The target was the ribosomal processing cysteine protease Prp from Thermoactinomycetaceae. Its binding site was a largely helical surface that combined nonpolar side chains with several charged ones.

Target sequence: MIRVTVFRAPDRRIRRVLVEGHAGYADPGEDIVCAAVSGITLGLVNSTERLLGIRVHQASDREGRVDCRVPEGLSPELAERVQLLMEAMVTSLGMVAEEHPDFVRLSDSVGKE

Starting sequence of the 72-residue minibinder: DDDDEVDRVFEAASERFLELRREGRERGESPETVVSEAFSDYAAEIAENLDLDGARELTRRFLRFVLRELSS

The predicted pose of the binder on its target:
Amino acid sequence: MIRVTVFRAPDRRIRRVLVEGHAGYADPGEDIVCAAVSGITLGLVNSTERLLGIRVHQASDREGRVDCRVPEGLSPELAERVQLLMEAMVTSLGMVAEEHPDFVRLSDSVGKE
Amino acid sequence: DDDDEVDRVFEAASERFLELRREGRERGESPETVVSEAFSDYAAEIAENLDLDGARELTRRFLRFVLRELSS
């Protein structure tokens, strides 16, 4: 089971996205789901640095764990662009969870990490 | 007007995904790599062209297309 946890500030901006767990060995349906989750996450997370100069991906202490944190103190214009990319990631992962609820679960809440 | 922009970006992103998938097959790339490259290119499109509501709507359309293609 892949678990996606979204942490939002009171103003509903994304502060953190945590993707953890692992797809097991390659069953056909599970293999595609893993490819989607991993590809979406890495493609969008790496793009905040490539396009905007803002690194959100934290060093991981475990295999199969992606921890993304939005830095504070960004200019309003830059913060909006980072949020747009993070929202695209959350929207995408949410759809994978809707299509494949046996393999991916997403929780999205306002509050503490 | 805004619908035309979303349609244009969707058509471009979809065409790009099919190109990346074809190239990935030729190079033996994993589906993960193809999806990662596609969403990297997609990120540039939405960051440059869309507000938040447009990005959400387009992202739903694009991901549905990607999942369908991966399953075929």

The binder's second helix lay along the target from Ala35 to Leu51 and also reached Leu84 and Leu85, while its third helix mainly covered the target from Leu84 to Val96. All structures and binding effects described here were predicted by computation, and none was measured in a laboratory.

The first round introduced Leu52→Lys in the binder's third helix, where the leucine had rested against target Glu87. The mutation was predicted to leave binding about as tight as before. The lysine only grazed target Leu84, and the backbone of binder Ser40 gained a hydrogen bond to target Arg50. No salt bridge to Glu87 formed, which may explain why the charge brought no benefit. The starting design was retained.

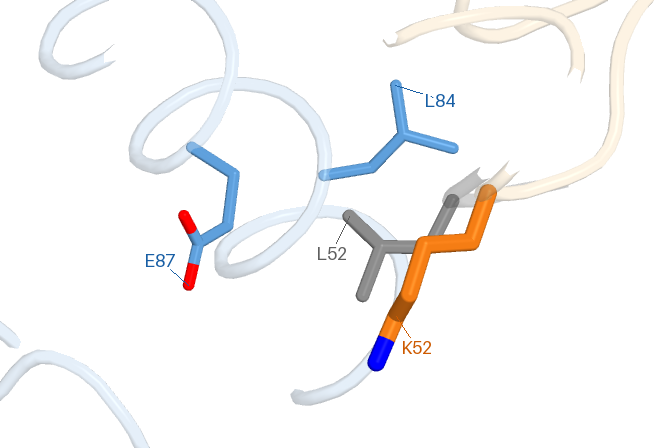
Leu52→Lys, with the old side chain in gray, the new one in orange and target Leu84 and Glu87 in blue. Only one of the repeated predictions is pictured each time, with dashes for its possible hydrogen bonds; a bond that most other predictions lack is treated as absent in the text.

Round two tested Leu63→Phe in the third helix, at a leucine that touched target Ile40, Ser92 and Met95. Relative to the best design so far, the mutation seemed in the model to strongly disfavor complex formation. The ring kept those partners and added Val96, but binder Val35 lost target Ile40 and binder Leu67 lost target Val96. The bulkier side chain probably crowded this spot and displaced neighboring contacts.

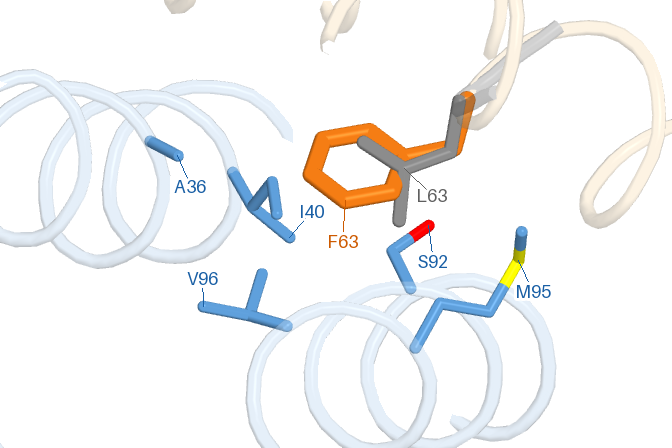
Leu63→Phe with target Ala36, Ile40, Ser92, Met95 and Val96.

In round three, Thr59→Ser changed a third-helix residue that met target Ala88, Thr91 and Ser92. Following this mutation, the target was expected to be bound better, and the serine was carried forward. It touched only Thr91, but binder Leu63 now reached target Val96 and binder Leu67 reached target Glu99, although binder Val35 lost target Ile40. Removing threonine's methyl branch may have let the helix settle more comfortably against the target.

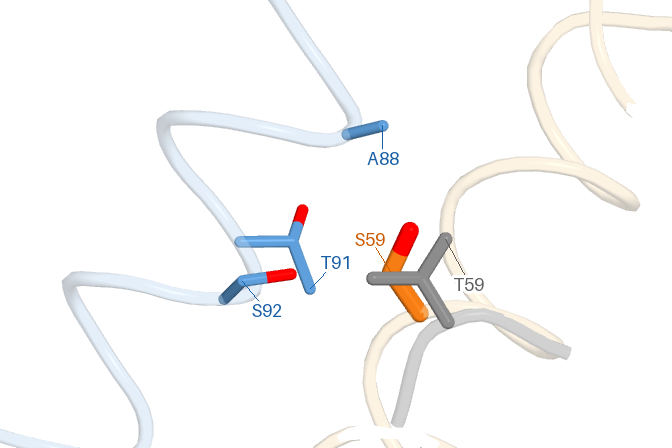
Thr59→Ser with target Ala88, Thr91 and Ser92.

Round four made Leu63→Lys, replacing a leucine that by then contacted target Ile40, Ser92, Met95 and Val96. Predicted binding by this variant trailed far behind that of the best design so far. The lysine formed a salt bridge with target Glu99 but gave up Ile40 and Ser92, and binder Leu67 lost its own contact with Glu99. The ion pair apparently could not compensate for placing a long, charged side chain in a mostly nonpolar spot.

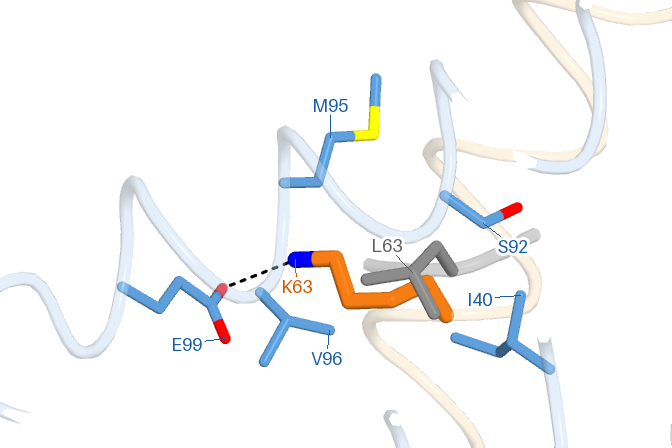
Leu63→Lys with target Ile40, Ser92, Met95, Val96 and Glu99.

Round five reversed a charge in the third helix with Arg56→Glu. The arginine had formed a salt bridge with target Glu87 while lying near the positively charged target Arg8. The mutation was computed to leave the binder holding the target less tightly. The glutamate made only a glancing contact with target Thr91, suggesting that the salt bridge had been worth more than any relief from repulsion by Arg8.

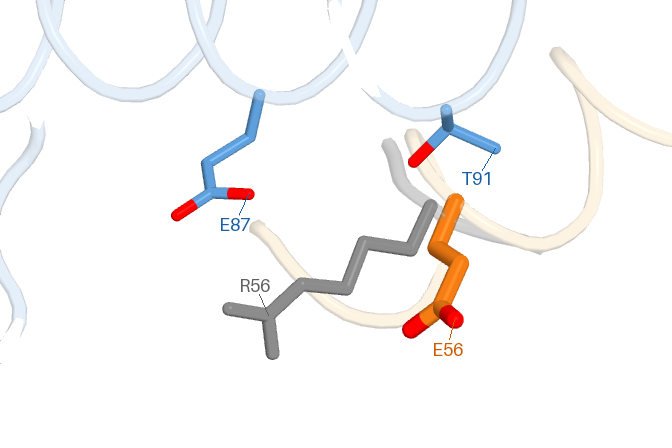
Arg56→Glu with target Glu87 and Thr91.

Round six introduced Ala47→Leu in the second helix, where the alanine's backbone had accepted a hydrogen bond from target Arg81. In the prediction, this mutation favored complex formation relative to the best design so far, and it was kept alongside Ser59. The leucine lay against target Leu51, Leu52, Arg81 and Leu85, while binder Ala44 lost contact with target Leu51. The larger side chain probably covered a leucine-rich patch that alanine had been too short to reach.

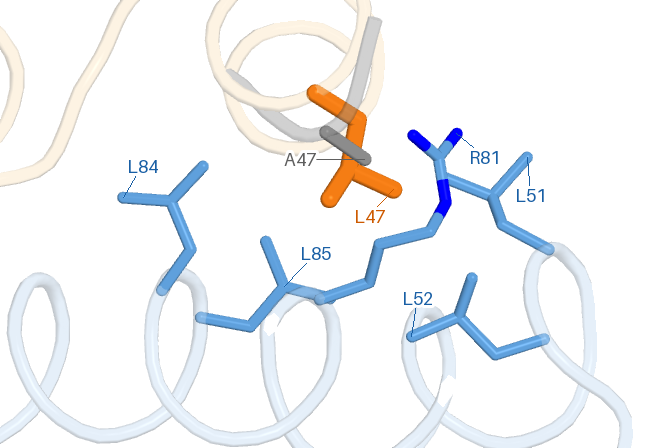
Ala47→Leu with target Leu51, Leu52, Arg81, Leu84 and Leu85.

In round seven, Ser36→Gln lengthened a second-helix residue that sat over target Gly39. After the change, the target was expected to be bound about as well as by the best design so far. The glutamine kept Gly39 and extended to target Leu42, but the added contact may have been offset by the cost of ordering a flexible side chain. Serine was retained.

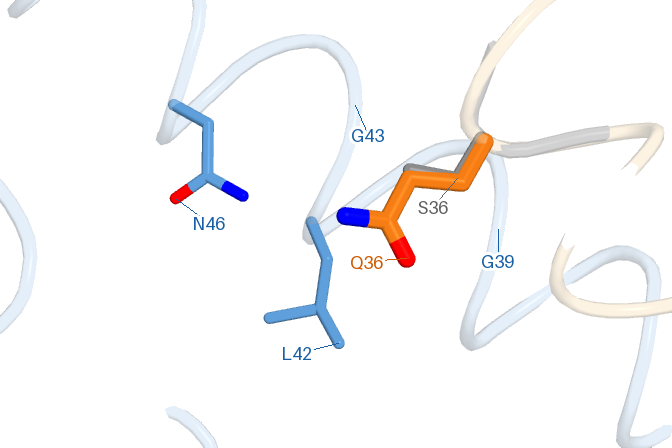
Ser36→Gln with target Gly39, Leu42, Gly43 and Asn46.

Round eight tested Asp51→Glu in a binder loop, where the aspartate only brushed target Leu84. Modelled binding resembled that of the best design so far, and the mutation was not adopted. The glutamate was just as marginal against Leu84, and binder Arg64 lost contact with target Met95. Extending the same charge at the rim of the interface presumably changed little.

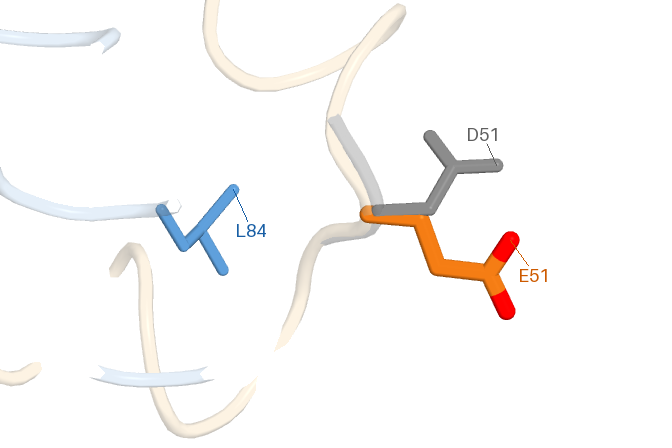
Asp51→Glu with target Leu84.

Round nine placed Pro31→Tyr early in the second helix, where the proline had lightly touched target Gly29 and Ala35. The mutation was predicted to leave the binder's hold on the target essentially unchanged. The tyrosine made fuller contact, with target Glu30 and Ile32, but covering this peripheral surface seemed to add little. Proline stayed.

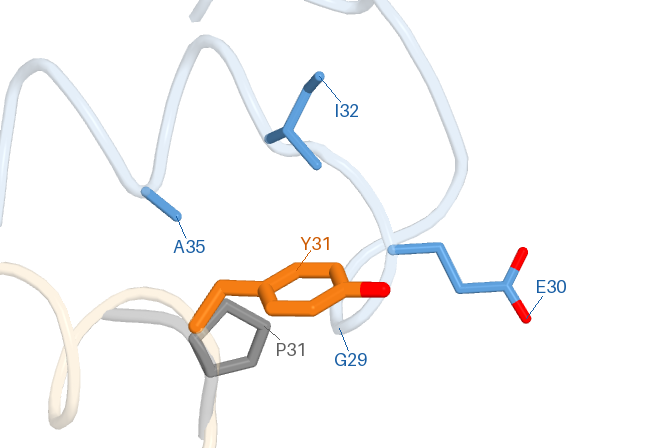
Pro31→Tyr with target Gly29, Glu30, Ile32 and Ala35.

In round ten, Leu70→Phe altered a residue near the end of the third helix that leaned on target Ile32. Compared with the best design so far, the mutation was computed to disfavor complex formation. The phenylalanine met the same isoleucine and no other contact changed, so the contacts did not explain the decline.

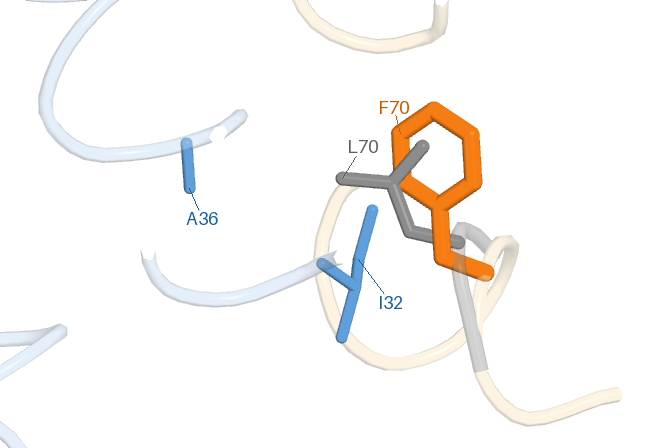
Leu70→Phe with target Ile32 and Ala36.

Round eleven made Leu67→Arg in the third helix, where the leucine had lain against target Val96 and Glu99. Following the mutation, the target was expected to be bound far worse. The arginine formed a salt bridge with Glu99 but left Val96. Among other shifts, binder Leu63 lost target Ile40 and binder Ala55 lost target Leu84. As with lysine at position 63, pairing with Glu99 appeared a poor exchange for nonpolar contact.

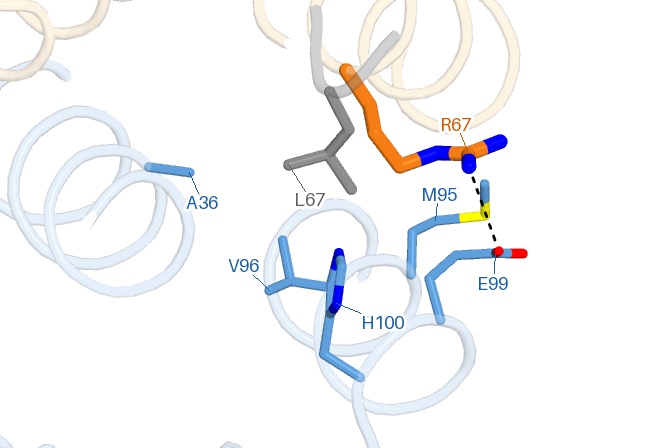
Leu67→Arg with target Ala36, Met95, Val96, Glu99 and His100.

Round twelve introduced Ala43→Glu in the second helix, at an alanine that touched target Leu85. Computed binding by the variant fell short of that of the best design so far. The glutamate kept Leu85, reached target Leu44 and hydrogen-bonded to target Ser47, while binder Phe39 lost Leu44 and binder Ser40 lost its hydrogen bond to Ser47. The new residue seemed to take over its neighbors' partners, probably at the further cost of partly burying a charge beside leucines.

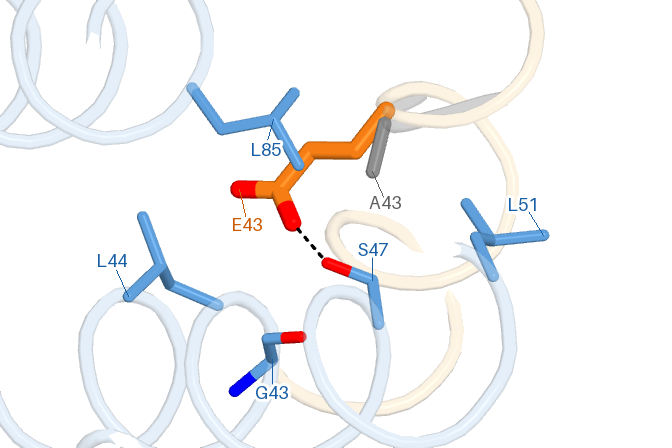
Ala43→Glu with target Gly43, Leu44, Ser47, Leu51 and Leu85.

In round thirteen, Ala55→Lys replaced a third-helix alanine that rested on target Leu84. The mutation was predicted to leave the target held much less tightly. The lysine still touched Leu84, but binder Leu52 came away from target Leu84 and Glu87. A long, charged side chain probably fitted poorly against the target leucine and disturbed the adjacent turn of the binder helix.

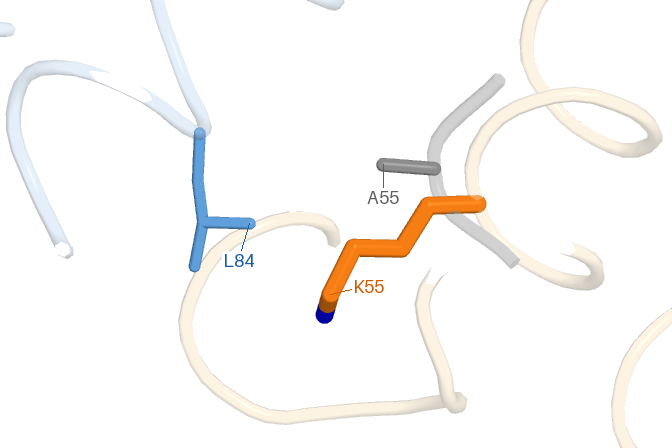
Ala55→Lys with target Leu84.

Round fourteen tested Leu63→Ala, shortening the side chain that contacted target Ile40, Ser92, Met95 and Val96. Relative to the best design so far, the mutation seemed in the model to favor complex formation, and it was carried forward with Ser59 and Leu47. The alanine kept only Ser92 and Met95, while binder Ser59 gained target Ala88. Together with the phenylalanine and lysine results, this suggested that space was limited here and that a small residue let the helix sit more snugly.

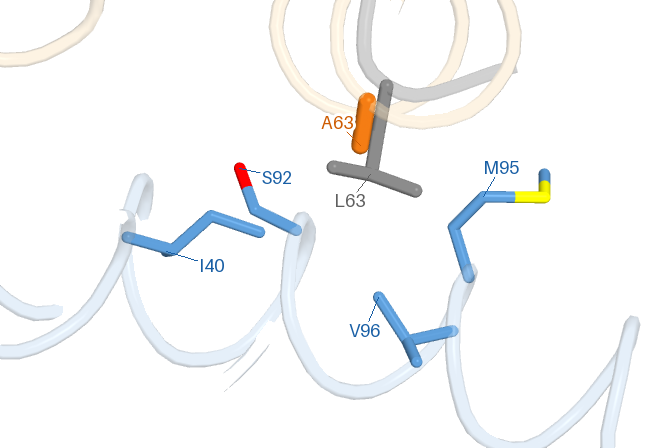
Leu63→Ala with target Ile40, Ser92, Met95 and Val96.

Round fifteen made Pro31→Leu, at a proline that now just skimmed target Ala35. With this mutation, the target was expected to be bound about as well as before, and proline was retained. The leucine made only faint contact with target Gly29, Ile32 and Ala35. Like the tyrosine result, this pointed to a tolerant position at the edge of the site.

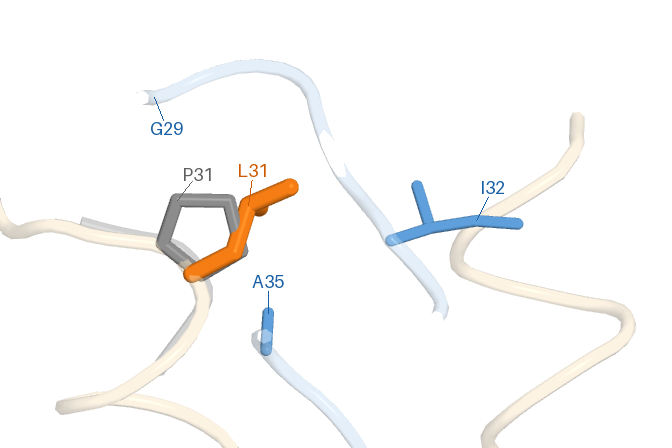
Pro31→Leu with target Gly29, Ile32 and Ala35.

In round sixteen, Ser36→Ala removed the hydroxyl from the binder residue lying over target Gly39. Predicted binding was similar to that of the best design so far, which remained unchanged. The alanine kept the contact with Gly39. Since glutamine had also been tolerated, the serine hydroxyl probably had no special role.

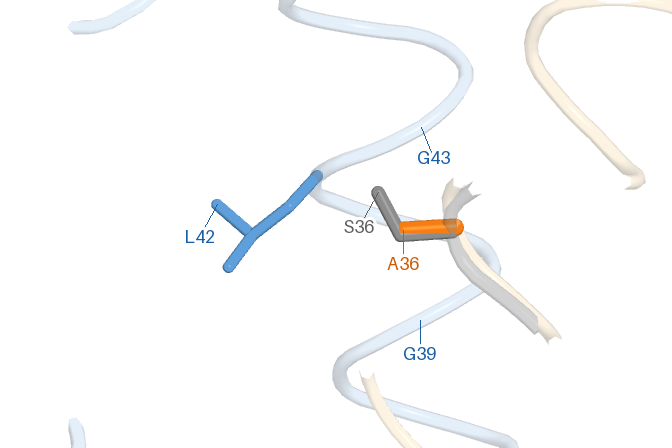
Ser36→Ala with target Gly39, Leu42 and Gly43.

The best design overall was that of round fourteen, which combined Ala47→Leu, Thr59→Ser and Leu63→Ala. It was predicted to bind far better than the starting design, and its interface was modelled with confidence.

Final sequence: DDDDEVDRVFEAASERFLELRREGRERGESPETVVSEAFSDYAAEILENLDLDGARELSRRFARFVLRELSS

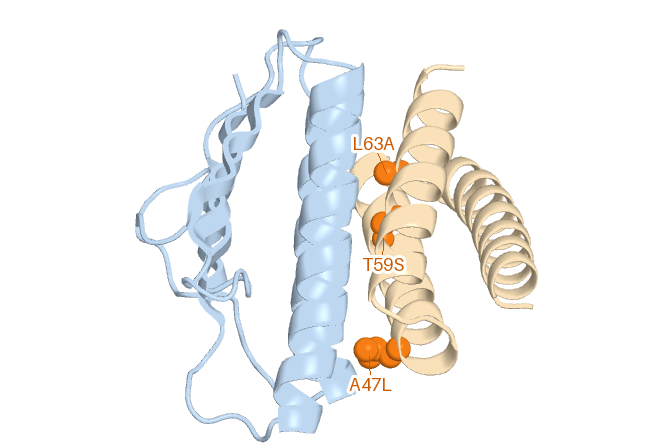
The final complex, with the target in pale blue, the binder in pale orange and the side chains that differ from the start as orange spheres.

Taken together, the predictions favored two binder helices with side chains sized to the available space. On the second helix, Phe39 covered target Ile40 and Leu44, Ile46 met target Leu84 and Leu85, and Ser40 hydrogen-bonded to target Ser47 and Arg50. Added nonpolar bulk helped at position 47, facing target Leu51, Leu52 and Leu85. On the third helix, the predictions favored small residues, namely Ala55, Ser59 and Ala63, along the target from Leu84 to Met95. They also favored leucines at positions 67 and 70, and Arg56 paired with target Glu87. Binder Arg60 and Arg68 formed salt bridges with target Glu98 and Glu99, respectively, although neither arginine was varied.

The predictions disfavored phenylalanine at binder positions 63 and 70, an acid at 56, and the long, charged residues tried at 43, 55, 63 and 67, even where these made a new hydrogen bond or salt bridge. The substitutions at binder positions 31, 36, 51 and 52 made little difference. The computed gains appeared to come from covering the target's leucine-rich patch and trimming the side chains where the third helix ran close to the target.